# Reading an Antibody Interface with Pseudouridine Synthase D

An arginine stands out near the N-terminus of ribosomal large subunit pseudouridine synthase D from Enterobacteriaceae. It offers a binder both a positive charge to pair with and a long side chain for aromatic rings to lean against.

Target sequence: MAQRVQLTATISENQLGQRLDQALAEMFPDYSRSRIKEWILNQRVLVNGQLCDKPKEKVLGGEQVAIDAEIDEEIRFEAQDIPLDIVYEDDDILVINKPRDLVCASGRR

Starting antibody Fv: VH: QVQLVQSGAEVKKPGASVKVSCKASGYDFTGFYMVWVRQAPGQGLEWMGDLSPYFNSTFYSENFKGRVTMTRDTSTSTVYMELSSLRSEDTAVYYCARYEMILRAFDHWGQGTLVTVSS VL: DIQMTQSPSSLSASVGDRVTITCQASQDVSNYRSWYQQKPGKAPKLLIYYADNLADGVPSRFSGSGSGQDYTLTISSLQPEDFATYYCLQTYSSSWTFGQGTKLEIK

In silico complex, binder last:
């Protein structure tokens, strides 16, 4: 059974000049960069409400990203372990430190 | 002002199909999902599925998969829900609602469309 | 599918009372839960989104709380216009599910 993946995030100012696929893979460590790139190429990613199908597109910081994709429930990519420099965490908000500061994400680690 | 305006009530016989429309206005149609929820008389709310108008992609509840089709017309900012092979148990009020992925909630609802299935 | 079990199914309370309605999920749904109010003959209305954020135009007497699998809608001082049926919803999994509803009546 296909499983729906819905992700939202704001790209950090610390990610200025990164490729879109790299930036999103850092923000969503449960999914590999290859998986993220596939979603971008398959037009499953919006940046500031607009489709982006270019994984190499450079980000500026502050962009609103939405991902709506599917994965096969039995063939999930194992997330790459990326060490996170956690700046702040509570039940509702996780803040991580990448070179340009803040990603605000709700969820589980 | 966000508005979702649905088509009028329908009376159908078992085995027929019904197509309910939901016209959106007052917001950027492409940035939000349209969700369909039904409520049988005296019963609770049941999610049927949703459509992203920008991607024109759909996800259906297993309870309705094979009988429900959701489509959109971006030029009129309208989403359609078609339910086929109607049964008497499909008698319900059908709502469209807007889902915003950031909110993870249905923040605006249409007025509802009563569909009655009877012999 | 994730089940959302509301309790109580119905309750009666007086104007001014503090009312709590609970929603128990069959698994943790994170912050991907919301609360709706529905009055007879009307469409549901969003009260609380993303676990505990008050929707625009909703009075501050409404609040959402809870964690893990146990979630709560609280009305701090019940008003006459709060007669309604209340629903929780999870939007965490691939299939989205409402609780069965809680009917609130004023004594």
């Amino acid at each position: 059974m296909a499983q729906r993946v819905q992700l939202t995030a704001t790209i950090s100012e610390n990610q200025l000049g990164q490729r879109l696929d790299q930036a999103l893979a850092e923000m969503f460590p449960d999914y590999s960069r290859s998986r993220i790139k596939e979603w971008i190429l398959n037009q499953r990613v919006l940046v500031n409400g607009q489709l982006c199908d270019k994984p190499k597109e450079k980000v500026l910081g502050g962009e609103q990203v939405a991902i709506d994709a599917e994965i096969d429930e039995e063939i999930r990519f194992e997330a790459q372990d990326i060490p996170l420099d956690i700046v702040y965490e509570d039940d509702d908000i996780l803040v991580i430190n990448k070179p340009r500061d803040l990603v605000c994400a709700s969820g589980r680690r | 002002q966000v508005q979702l305006v649905q088509s009028g009530a329908e009376v159908k016989k078992p085995g027929a199909s019904v197509k309910v429309s939901c016209k959106a206005s007052g917001y950027d149609f492409t940035g939000f999902y349209m969700v369909w929820v039904r409520q049988a008389p005296g019963q609770g709310l049941e999610w049927m599925g949703d459509l992203s108008p920008y991607f024109n992609s759909t996800f259906y509840s297993e309870n309705f998969k094979g009988r429900v089709t959701m489509t959109r017309d971006t030029s009129t900012s309208t989403v359609y829900m078609e339910l086929s092979s109607l049964r008497s148990e499909d008698t319900a009020v059908y709502y469209c609602a807007r889902y915003e992925m950031i909110l993870r909630a249905f923040d605006h609802w249409g007025q509802g469309t009563l569909v009655t299935v009877s012999s | 599918d994730i089940q959302m079990t509301q309790s109580p199914s119905s309750l009666s309370a007086s104007v001014g009372d503090r009312v709590t309605i609970t929603c128990q999920a069959s698994q943790d749904v994170s912050n991907y839960r919301s609360w709706y109010q529905q009055k007879p003959g009307k469409a549901p209305k969003l009260l609380i989104y993303y676990a505990d954020n008050l929707a625009d135009g909703v009075p501050s007497r409404f609040s959402g709380s809870g964690s893990g699998q146990d979630y709560t809608l609280t009305i701090s001082s019940l008003q006459p216009e709060d007669f309604a049926t209340y629903y929780c919803l999870q939007t965490y999994s691939s299939s989205w599910t409402f609780g069965q509803g809680t009917k609130l009546e004023i004594k």

Numbering runs sequentially along each chain, and antibody residues are marked heavy or light. All structures and binding outcomes here are computed, and none has been measured.

At the start, that arginine, target Arg4, forms a salt bridge with heavy Asp50 and lies against heavy Phe59 and light Trp96. Each trial alters the current lead, the best design so far, and is judged against it.

## Heavy CDR3 and light CDR1

Does heavy Met101Ser make this antibody a better binder?

Prediction: No, a worse one. Methionine rests against target Gln6 and Thr8, whereas the serine variant cannot be placed reliably. A short polar side chain probably cannot cover this stretch of strand.

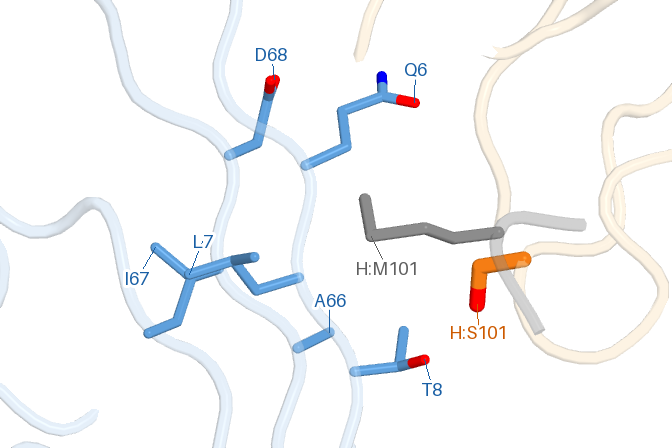
Heavy Met101Ser on the earlier pose, with the old side chain gray, the new one orange, and target residues including Gln6 and Thr8 blue. In every panel, a dashed line is a polar contact in that particular model; the text follows the consensus of the predictions, so the two can differ.

Is the effect of light Ser30Gln on predicted affinity positive, negative, or null?

Prediction: Null. The pose shifts, but neither side chain keeps a lasting contact with the target. The starting design remains the current lead.

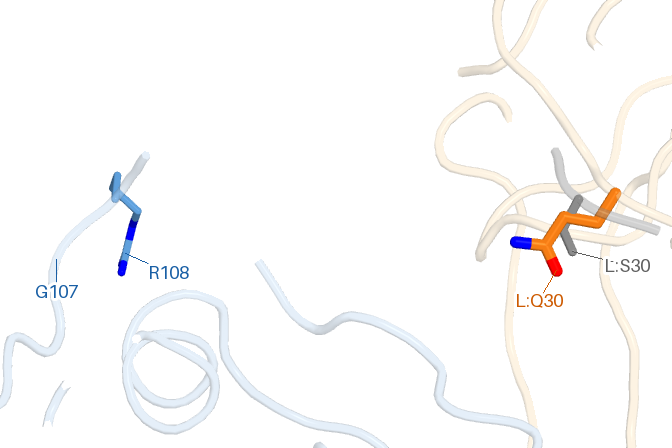
Light Ser30Gln with target Gly107 and Arg108.

## Around the target's N-terminal strand

Is modelled binding preserved, improved, or reduced following heavy Phe59Tyr/light Ser94Thr?

Prediction: Improved, and both substitutions are carried forward. Heavy Tyr59 keeps a ring against target Arg4, and its hydroxyl adds a hydrogen bond to target Glu70. Light Thr94 still hydrogen-bonds to target Arg4, now also touching target Ala2 and Glu70 and pairing backbones with that alanine.

The pose shifts too: light Tyr92 pairs backbones with target Arg4, while heavy Tyr54 lets go of target Leu51. Neither substitution can be credited alone.

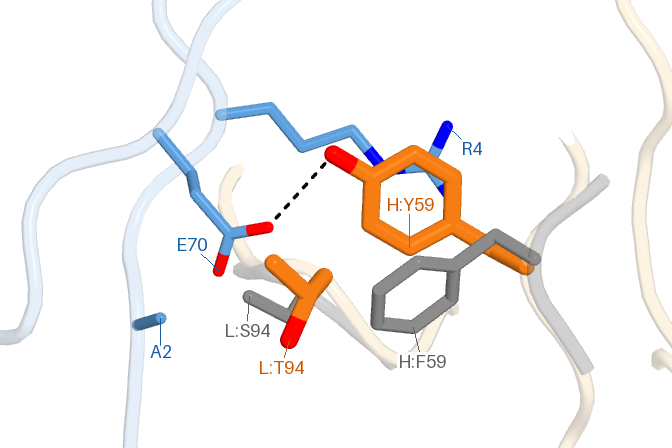
Heavy Phe59Tyr/light Ser94Thr with target Ala2, Arg4 and Glu70, the old binder laid onto the new pose.

What does heavy Ile102Pro do to the interaction?

Prediction: It tightens it, and proline is kept. Both residues only graze target Thr8, and some hydrogen bonds elsewhere disappear, so the contacts do not explain the gain. Proline may restrain the loop in a useful shape.

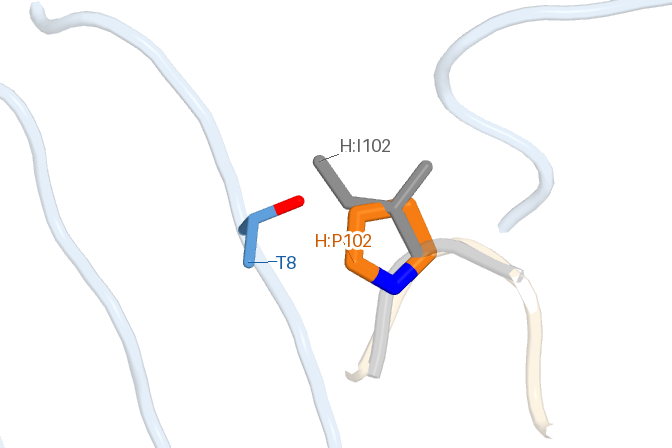
Heavy Ile102Pro with target Thr8, the old binder laid onto the new pose.

## Heavy CDR2 and nearby loops

Does heavy Tyr54Gly make a better binder?

Prediction: Yes, it does, and glycine joins the current lead. Tyrosine leans on target Leu46, while glycine merely brushes target Leu46 and Leu51. Since direct contact shrinks, the benefit may come from relieved crowding or a freer backbone.

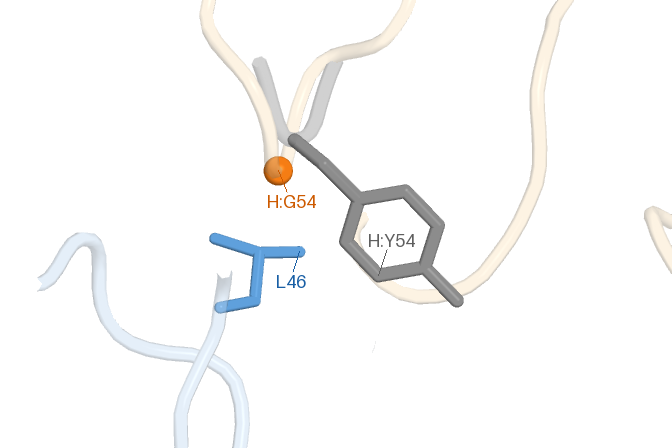
Heavy Tyr54Gly beside target Leu46.

Is the effect of heavy Pro53Ala/light Ser93Tyr on computed affinity positive, negative, or null?

Prediction: Null, so neither is kept. Heavy position 53 has no stable target contact either way, and light position 93 meets target Met1 with either side chain. New contacts elsewhere, including heavy Phe55 with target Leu51, bring no net benefit.

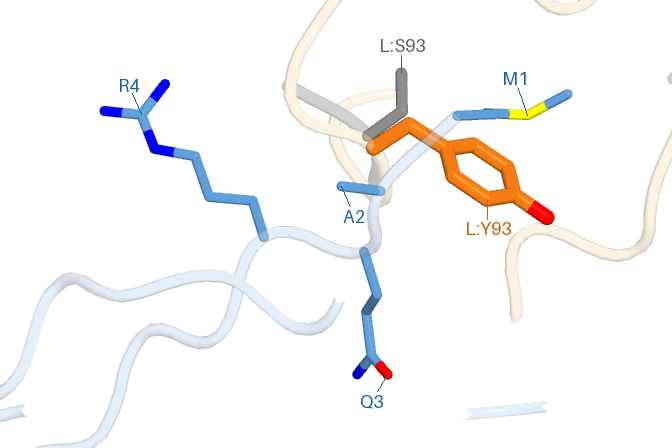
Light Ser93Tyr with target Met1 through Arg4.

Is modelled binding preserved, improved, or reduced following heavy Gly31Thr?

Prediction: Preserved. Neither residue steadily engages the target from this CDR1 position, and the current lead keeps glycine.

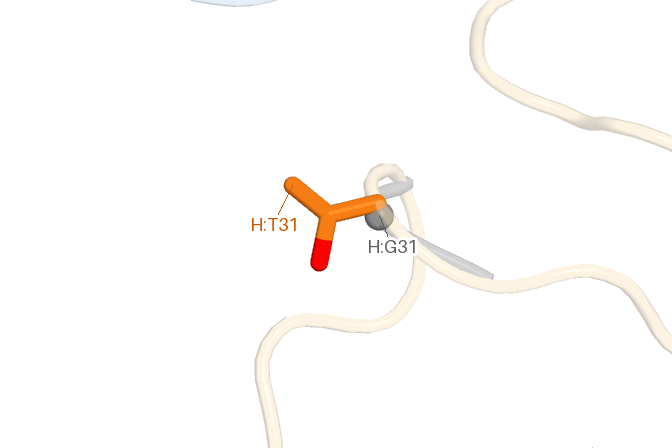
Heavy Gly31Thr, with no target residue near enough to draw.

What does heavy Gly54Val/Met101Phe do to the interaction?

Prediction: It loosens it greatly. Valine settles against target Leu46, and phenylalanine adds target Asp68 to methionine's contacts, but heavy Phe55 loses target Ala66 and Ile67. Added bulk may unseat that ring, though the blame cannot be divided between the substitutions.

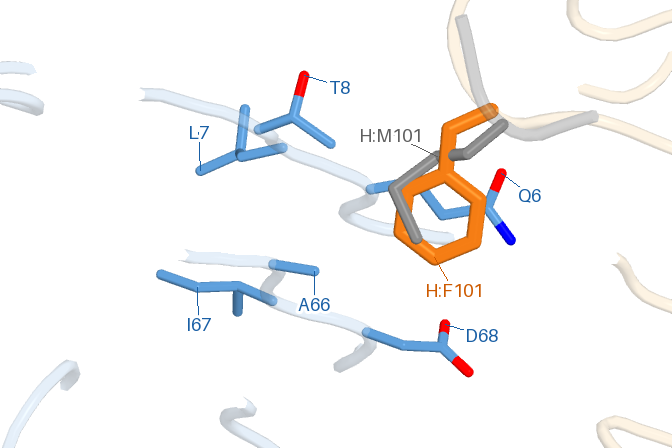
Heavy Met101Phe with target Gln6, Thr8 and Asp68.

## Heavy CDR3 and light CDR2

Does heavy Tyr99Met make a better binder?

Prediction: No, a far worse one. Tyrosine both lies against target Gln6 and hydrogen-bonds to it, while methionine hardly reaches it. The glutamine's flat, polar amide seems to suit a ring bearing a hydroxyl.

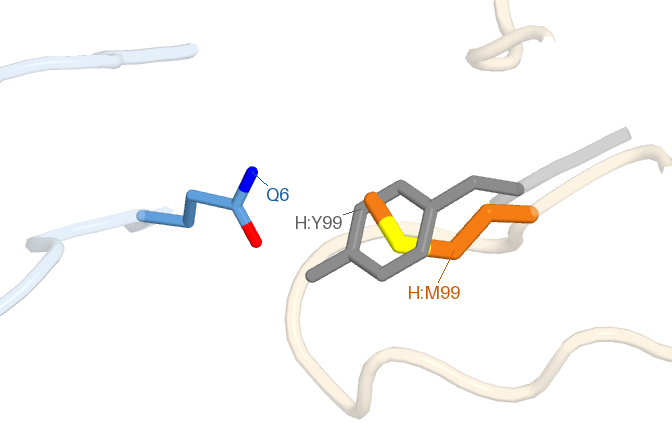
Heavy Tyr99Met beside target Gln6.

Is the effect of heavy Leu103Asn on expected affinity positive, negative, or null?

Prediction: Null, and leucine stays. Although this loop meets the target, neither side chain holds a contact, which probably explains why polarity matters little here.

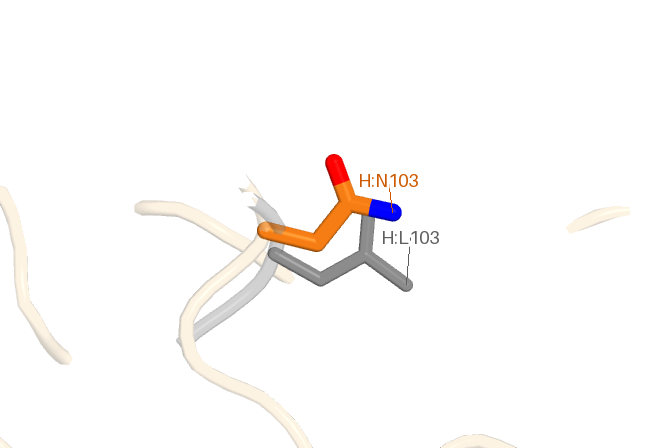
Heavy Leu103Asn, with no target residue within drawing range.

Is modelled binding preserved, improved, or reduced following light Asn53Arg?

Prediction: Preserved. Like asparagine, the longer, charged arginine finds no steady partner on the target, and it is not adopted.

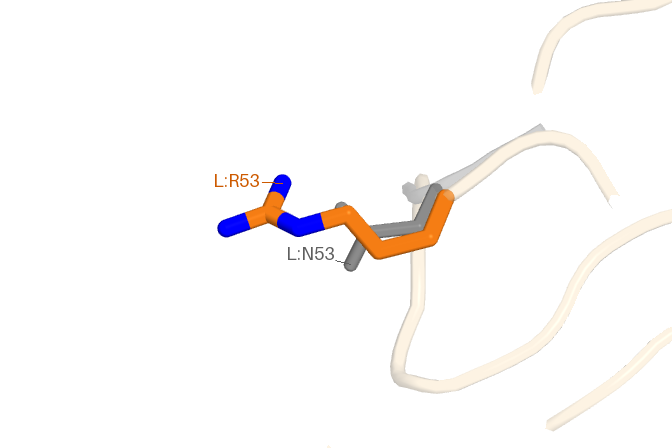
Light Asn53Arg, with no target residue close enough to show.

## Facing target Leu46, Gln6 and Asp68

What does heavy Gly54Leu do to the interaction?

Prediction: It loosens it. Leucine restores packing against target Leu46, and heavy Ser57 gains a hydrogen bond to target Arg44, so the contacts alone would mislead. With glycine ahead of both tyrosine and leucine, small size or flexibility appears to matter more.

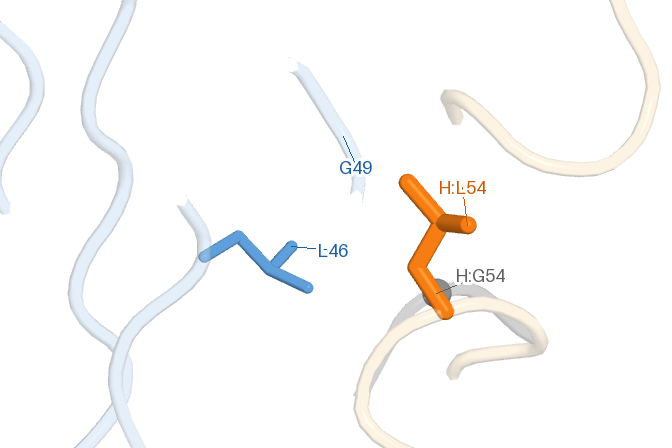
Heavy Gly54Leu with target Leu46 and Gly49.

Does heavy Tyr33Glu/light Tyr92Asn make a better binder?

Prediction: No, a worse one. Heavy Tyr33 touches and hydrogen-bonds to target Asp68. Glutamate gains a salt bridge to target Arg4 and a hydrogen bond to target Gln6, but brings negative charge close to that aspartate.

Light Asn92 keeps the backbone pairing with target Arg4, trades packing for a hydrogen bond at target Gln3, and loses the bond to target Glu73. Either substitution could be responsible.

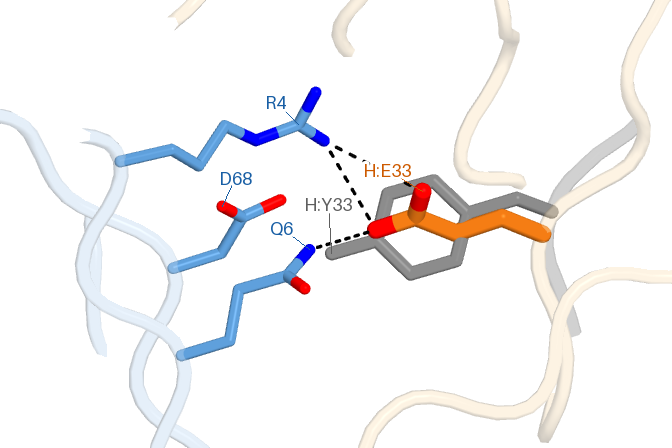
Heavy Tyr33Glu with target Arg4, Gln6 and Asp68.

Is the effect of heavy Phe55Lys on predicted affinity positive, negative, or null?

Prediction: Strongly negative. Phenylalanine spreads across target Arg44 to Leu46 and Ala66 to Asp68, whereas lysine yields no trustworthy pose. A flexible, charged chain is probably a poor match for this largely nonpolar patch.

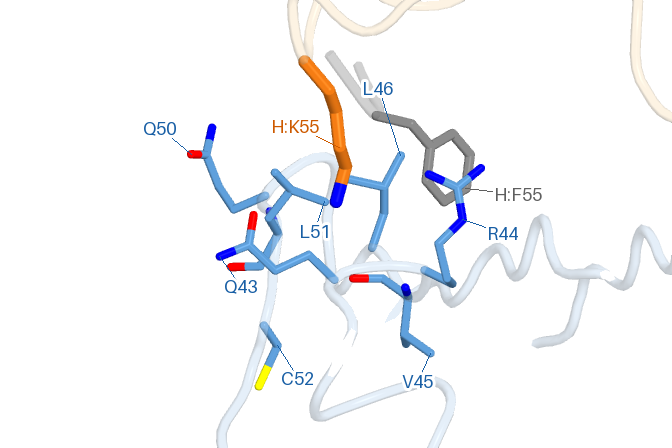
Heavy Phe55Lys on the earlier pose, with target Arg44, Val45 and Leu46.

Is modelled binding preserved, improved, or reduced following heavy Met101Leu?

Prediction: Reduced. Both side chains meet target Gln6 and Thr8, so the contacts leave the loss unexplained. Taken with the serine result, it suggests that methionine's long, unbranched shape matters.

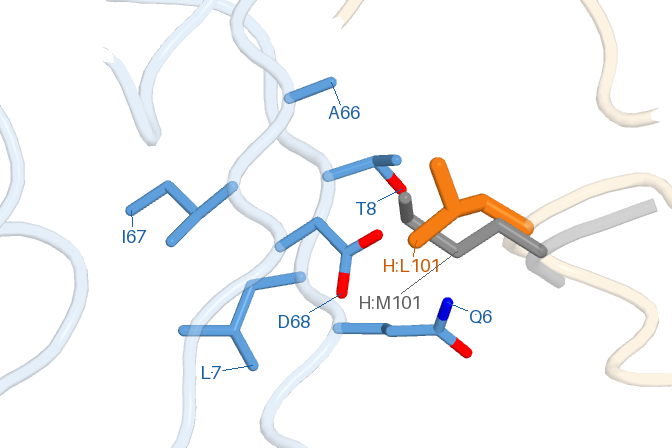
Heavy Met101Leu with target Gln6, Leu7 and Thr8.

What does heavy Phe55Glu do to the interaction?

Prediction: It loosens it greatly. The ring that covers target Val45, Leu46 and their neighbours is gone, and no dependable pose emerges. Since both charges fare badly, lost nonpolar packing is a likelier cause than the sign of the charge.

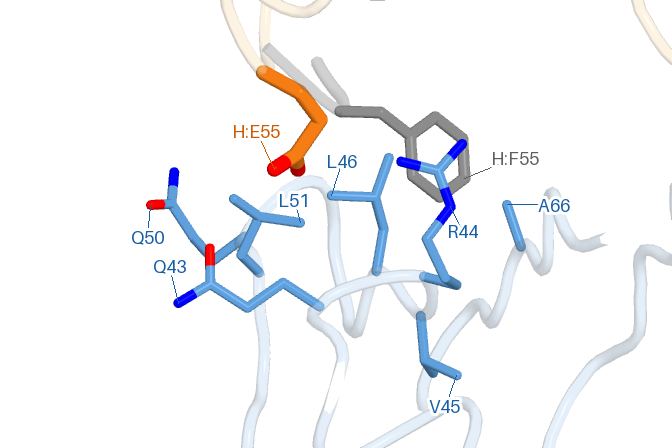
Heavy Phe55Glu on the earlier pose, with target Arg44, Leu46 and Ala66.

Does heavy Tyr33Arg make a better binder?

Prediction: No, a worse one. Arginine replaces tyrosine's packing and hydrogen bond at target Asp68 with a salt bridge, but it also approaches the positive target Arg4. Between opposite charges, either sign risks repulsion, which neutral tyrosine presumably avoids.

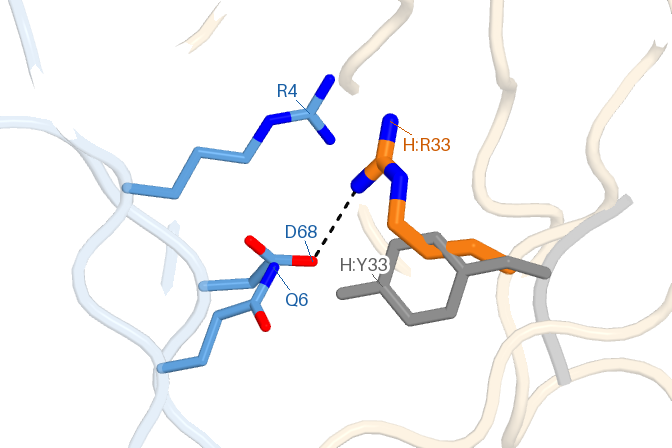
Heavy Tyr33Arg with target Arg4, Gln6 and Asp68.

Is the effect of heavy Tyr33Asn/Met101Arg on computed affinity positive, negative, or null?

Prediction: Strongly negative. Asparagine only skims target Arg4, Gln6 and Asp68, losing tyrosine's hydrogen bond. Arginine keeps methionine's contact with target Gln6 but loses target Thr8. Both losses may contribute, and this trial cannot separate them.

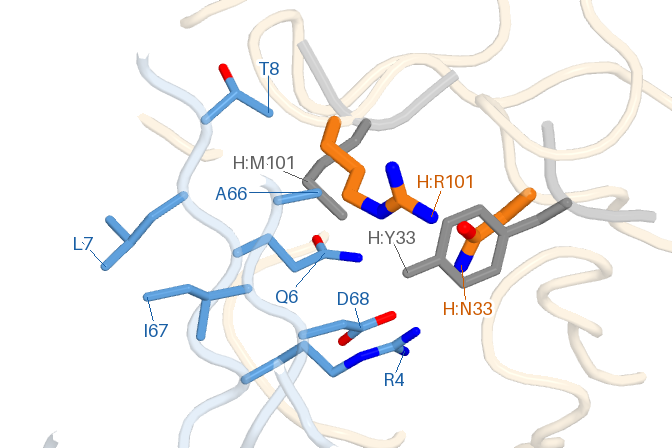
Heavy Tyr33Asn/Met101Arg with target Arg4, Gln6, Thr8 and Asp68.

## The whole interface

The best design carries heavy Tyr54Gly/Phe59Tyr/Ile102Pro and light Ser94Thr. Its interface is modelled with confidence, and it is predicted to bind far better than the start.

Final sequence: VH: QVQLVQSGAEVKKPGASVKVSCKASGYDFTGFYMVWVRQAPGQGLEWMGDLSPGFNSTYYSENFKGRVTMTRDTSTSTVYMELSSLRSEDTAVYYCARYEMPLRAFDHWGQGTLVTVSS VL: DIQMTQSPSSLSASVGDRVTITCQASQDVSNYRSWYQQKPGKAPKLLIYYADNLADGVPSRFSGSGSGQDYTLTISSLQPEDFATYYCLQTYSTSWTFGQGTKLEIK

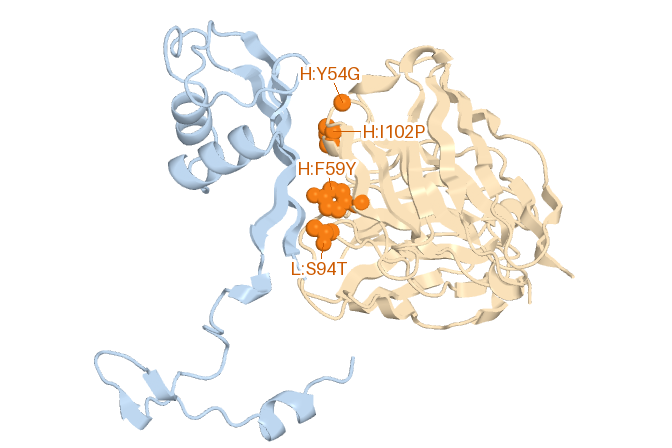
The final complex, with the target pale blue, the binder pale orange, and side chains that differ from the start as orange spheres.

The predictions favor a binder that surrounds target Arg4 with an acid at heavy 50 and aromatic rings at heavy 59 and light 96, while light 92 and 94 pair with the target's backbone. Heavy Tyr59 and light Thr94, favored as a pair, also reach target Glu70.

Elsewhere they favor phenylalanine at heavy 55 for the nonpolar patch, tyrosines at heavy 33 and 99 to hydrogen-bond with target Asp68 and Gln6, and methionine at heavy 101 along target Gln6 and Thr8. Glycine at heavy 54 and proline at heavy 102 may help through loop shape.

They argue against charge at heavy 33 or 55, bulk at heavy 54, losing the tyrosine at heavy 99, and short or branched replacements at heavy 101. Substitutions at positions without steady target contact are expected to change little.